# Substitutions in a minibinder against an ABC transporter ATP-binding protein

The target was an ABC transporter ATP-binding protein from Eubacteriales, or possibly one domain of it: MLSARNISFSYGNQPVLQNLSFSLEKGERLLLLGPSGQGKTTFLRLLCGLLEPQTGTIQRPSRLGVVFQEDRLLPTLTLEENLCLVSRTPALARQIGEELGLAEYFSHRPAALSGGQRRRGALGRALAFPCDALLMDEPFQGLDEESRKKAAQCILEHQEGRALLVISHEPKDAELLKARSITLESLMT

The starting design was a 63-residue minibinder: NKYIEDLKKGMAFDLQFPHAKNFKKKVKKKVKEFKKESKGKSDEEKKKILIRLINEFYEEYLK

The target site combined nonpolar side chains (L74, L77, L85, V86, F129) with polar T76, acidic E81 and several arginines. The binder met it through helix 1, the following loop, helix 3 and the tail.

All structures were computed, so every binding effect is a prediction, not a measurement. Each round began from the best design so far, called the parent.

## Round 1: L62F

With L62F, predicted association was on par with the parent. In the binder's tail, phenylalanine still lay against target R63 but lost the backbone hydrogen bond to it, while binder H19 gained contact with target E52. The parent was kept.

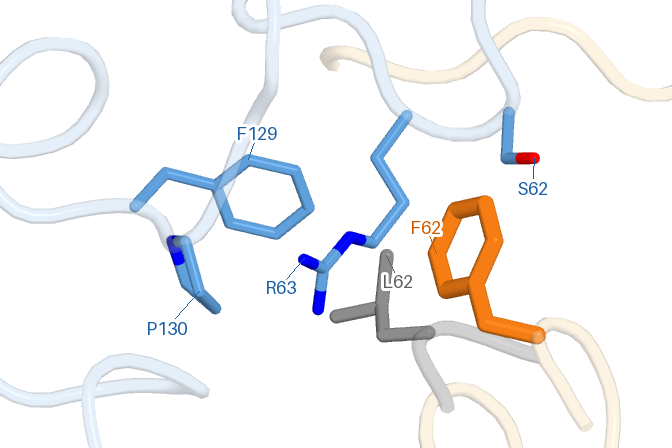
L62F, with the old side chain gray and the new one orange, beside target S62, R63, F129 and P130 in blue. Only one of the repeated predictions is pictured each time, with dashes for its possible hydrogen bonds; a bond that most other predictions lack is treated as absent in the text.

## Round 2: Y3Q+D6V

Given Y3Q+D6V, the binder was predicted to bind far less readily. In helix 1, D6 had hydrogen-bonded to the backbone and side chain of target T76. Valine offered only packing against target L74 and P75, and binder positions 2 and 3 lost contact with T76. Either substitution could have contributed, and both were dropped.

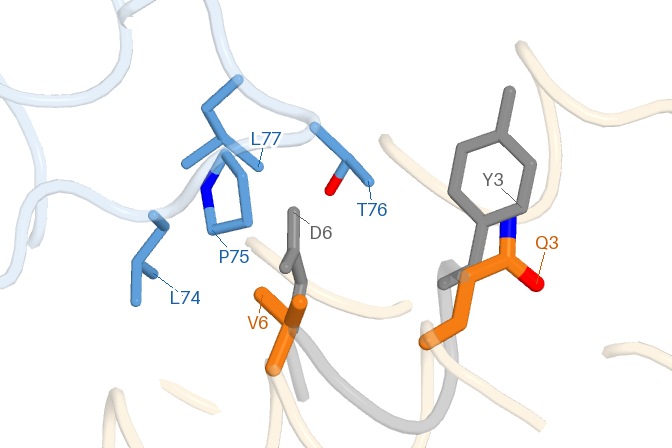
Y3Q+D6V near target L74, P75, T76 and L77.

## Round 3: D14V+L62F

With D14V+L62F, the modelled complex was about as stable as before. Binder loop position 14 exchanged contact with target F129 for R125. Binder F62 again lacked the hydrogen bond to target R63, while Y58 gained one to the backbone of target P130. Neither substitution was retained.

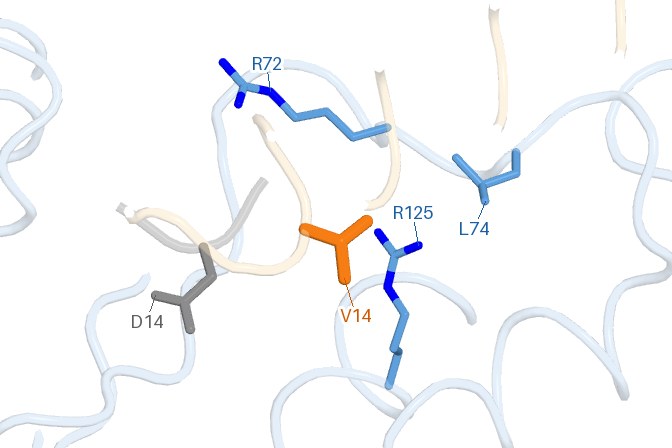
D14V near target R72, L74 and R125, with the old binder laid onto the new pose.

## Round 4: D14F+Q16V

For the binder carrying D14F+Q16V, predicted association was favored over the parent. Where binder D14 had touched only target F129, phenylalanine also reached G65, V66, V86, R125 and A126. Binder V16 settled against target C48 and L64, which glutamine had merely grazed, and binder F17 formed a backbone-to-backbone hydrogen bond with C48.

Nonpolar side chains probably suited this largely hydrophobic patch better than polar ones, which are costly to strip of water. Their separate effects were unresolved, and the pair entered the parent together.

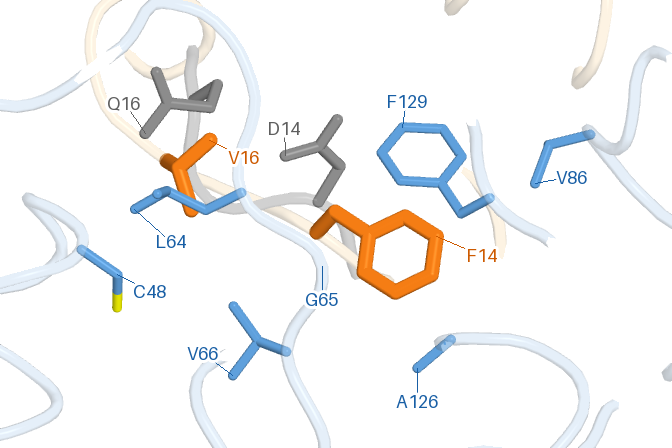
D14F+Q16V with target C48, L64, G65, V66, V86, A126 and F129.

## Round 5: L50Y

After L50Y, the binder was expected to bind far less readily. In helix 3, leucine had only brushed target T76 and L77. Tyrosine hydrogen-bonded to the first and packed against the second, but binder N55 lost its bond to the backbone of target V86. The larger ring may have unsettled the helix, and it was rejected.

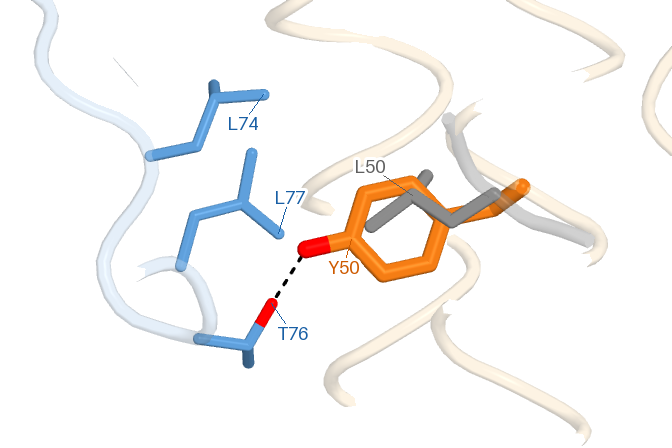
L50Y beside target L74, T76 and L77.

## Round 6: D6L

Once the binder acquired D6L, the computed complex was much less stable. Leucine touched target P75 and T76 but could not reproduce aspartate's hydrogen bonds, and binder K2, Y3 and V16 also lost contacts. This single substitution suggested that the bonds to T76 anchored helix 1. D6 stayed.

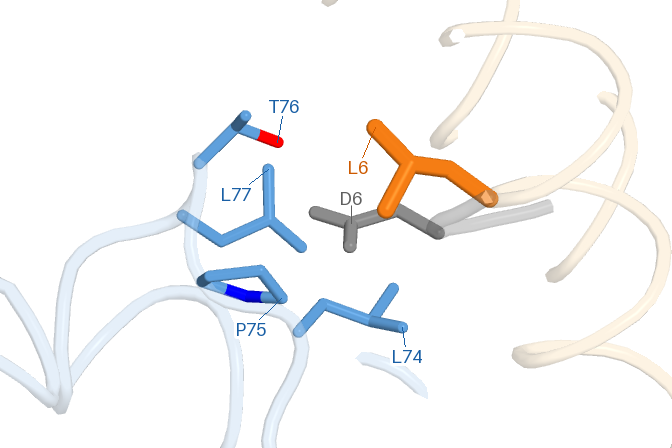
D6L beside target L74, P75, T76 and L77.

## Round 7: K63A

With K63A, predicted association roughly matched the parent's. The binder's last residue only skimmed target R63 before, and R63 and R88 afterward, so it probably contributed little. Binder F17 lost its bond to target C48 without evident cost. The parent stood.

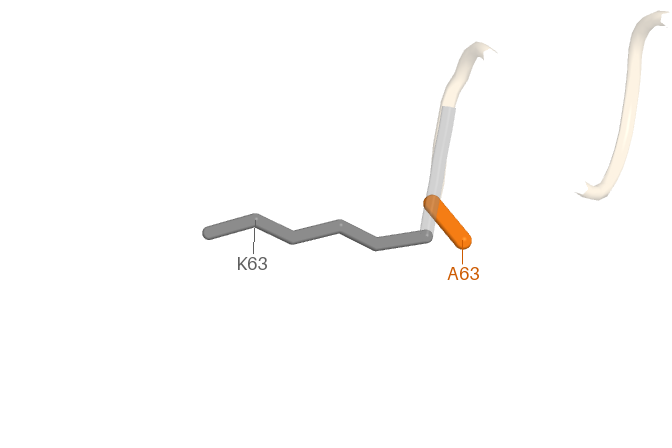
K63A, with no target residue close enough to be drawn.

## Round 8: F17D

Bearing F17D, the binder was predicted to bind about as before. Loop residue F17 had rested on target R60 and bonded to target C48, whereas aspartate only grazed target S62. Those contacts therefore seemed dispensable, although F17 was kept.

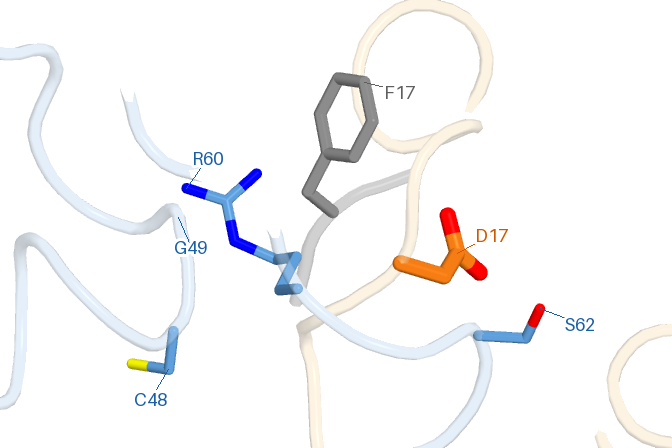
F17D near target C48, G49, R60 and S62.

## Round 9: F17W+Y58F

With F17W+Y58F, the modelled complex was less stable. Binder W17 found no lasting contact, F58 preserved tyrosine's packing against target V86 and F129, and binder F13 lost target L85. Since round 8 had tolerated losing F17's contacts, tryptophan's bulk or the missing tyrosine hydroxyl may have mattered, but the contacts did not settle this. Both were discarded.

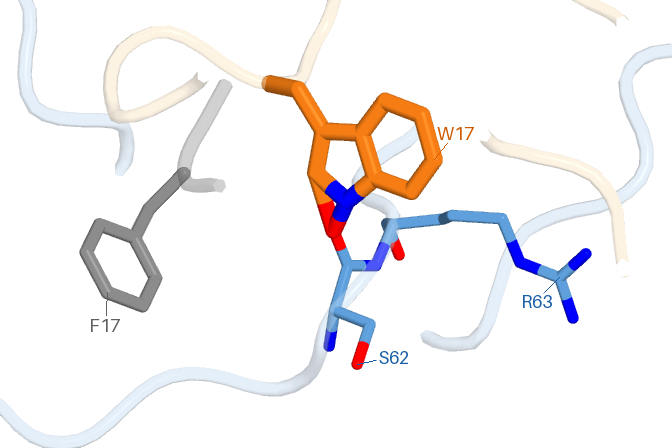
F17W near target S62 and R63, with the old binder laid onto the new pose.

## Round 10: H19N+K47N

For H19N+K47N, predicted association was disfavored relative to the parent. Binder position 19 had no persistent contact in either form. In helix 3, N47 kept contact with target L77 and bonded to the backbone of target T76, but gave up lysine's salt bridge to target E81. That loss plausibly outweighed relief from the like charge of target R109, though binder F13 and F17 also lost contacts and K47N was not tested alone. The pair was dropped.

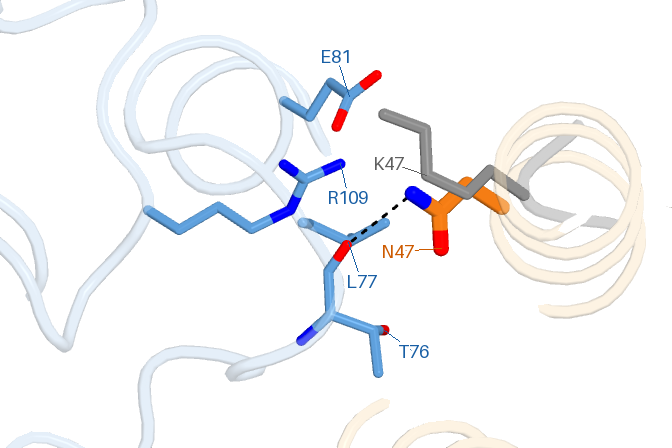
K47N with target T76, L77, E81 and R109.

## Round 11: F13L

Given F13L, the binder was predicted to bind more readily. In helix 1, phenylalanine had touched target R72, L74, L85 and R125, while leucine kept only the arginines. The contacts alone did not explain the gain, but a smaller side chain may have fitted with less strain. This design became the parent.

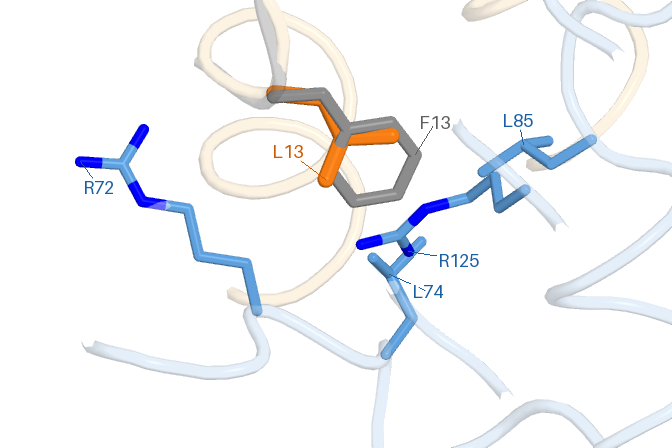
F13L among target R72, L74, L85 and R125.

## Round 12: E59D+L62Y

After E59D+L62Y, the computed complex was about as stable as before. Binder D59 preserved the salt bridge to target R88, and Y62 lay against target R63 and F129 as leucine had. Binder N55 shifted its hydrogen bond from the backbone of target V86 to that of L85. The parent was retained.

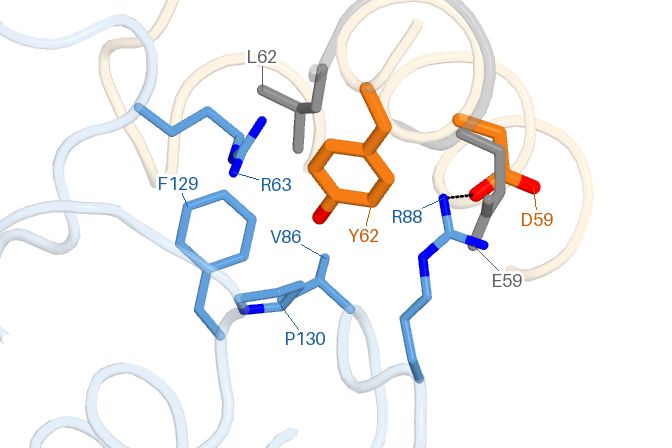
E59D+L62Y near target R63, V86, R88, F129 and P130, with the old binder laid onto the new pose.

## Round 13: D6V+K63N

With D6V+K63N, predicted association was less favorable than the parent's. Valine again forfeited the hydrogen bonds to target T76, and binder Y3 and K9 lost their packing. Binder N63 merely brushed target R63, so D6V was the likelier cause. Neither was kept.

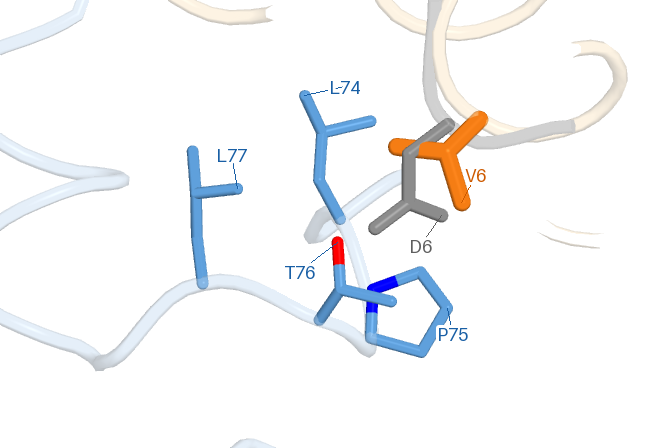
D6V beside target L74, P75, T76 and L77.

## Round 14: L50I+I51E

Carrying L50I+I51E, the binder was expected to bind less readily. Binder I50 lost leucine's faint contacts. Binder E51 still touched target L77 and L85, but brought a negative charge beside these leucines and target E81, a probable mismatch. Binder N55 and L62 also lost contacts. The two effects were not separated, and the parent stood.

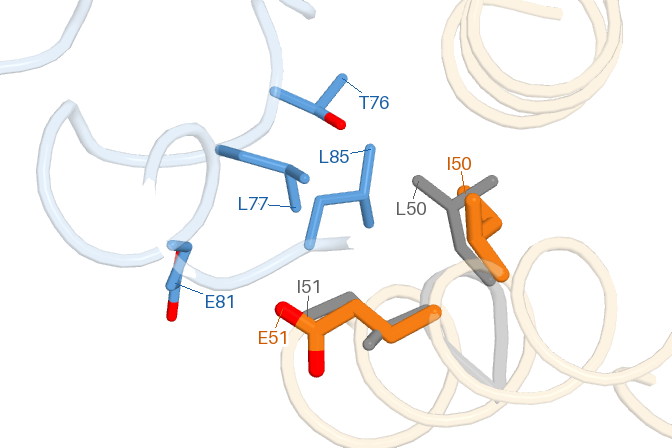
L50I+I51E with target T76, L77, E81 and L85.

## Round 15: E59D

With E59D alone, modelled stability was essentially unchanged. The shorter acid in helix 3 still formed the salt bridge to target R88, suggesting that either length served. E59 stayed.

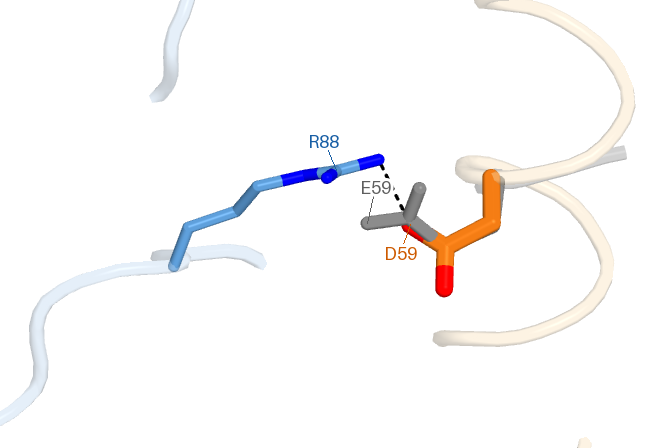
E59D beside target R88.

## Round 16: D6S+E59N

For the binder carrying D6S+E59N, predicted association was disfavored. Serine kept a hydrogen bond to the side chain of target T76 but lost the one to its backbone. Neutral N59 gave up the salt bridge to target R88, and binder N55 lost its bond to target V86. Any of these losses could have mattered, and the pair was rejected.

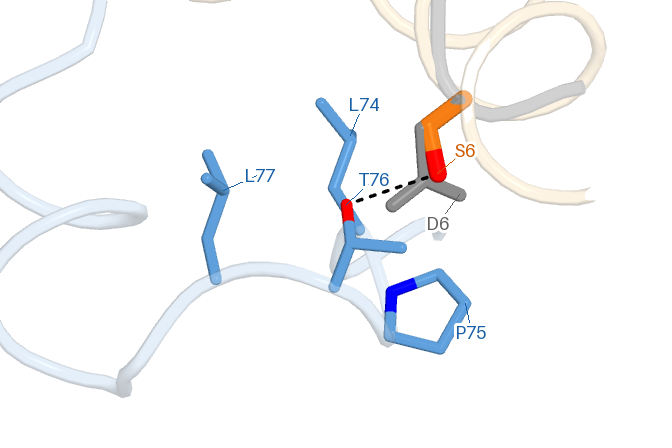
D6S beside target L74, P75, T76 and L77.

## The final design

The best design came from round 11, carried F13L+D14F+Q16V, and was predicted to bind better than the start, with a confidently modelled interface: NKYIEDLKKGMALFLVFPHAKNFKKKVKKKVKEFKKESKGKSDEEKKKILIRLINEFYEEYLK

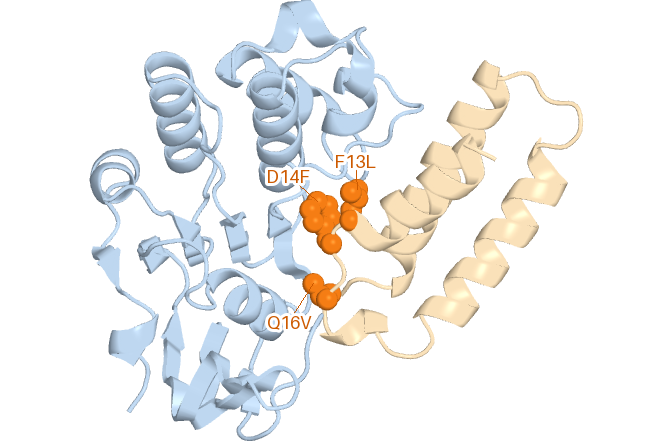
The final complex, with the target pale blue, the binder pale orange and the side chains of F13L+D14F+Q16V as orange spheres.

## What the target wants

In binder helix 1, the predictions favored aspartate at position 6, hydrogen-bonded to target T76; every design that replaced it fared worse. They preferred leucine to phenylalanine at 13, against target R72 and R125. In the loop they favored F14 and V16 together, although of the two only F14 held steady contacts in the final model, around target V66, V86 and F129.

Along helix 3, the favored designs paired binder K47 with target E81 and an acid at 59 with target R88. They kept hydrophobic I51 and I54 against target L85, and Y58 against target V86 and F129. Binder positions 62 and 63 appeared tolerant.

The predictions argued most clearly against a nonpolar residue at binder position 6 and a bulky ring at 50. With less certainty, because these came in pairs, they also disfavored an acid at 51, loss of charge at 47 or 59, and F17W+Y58F.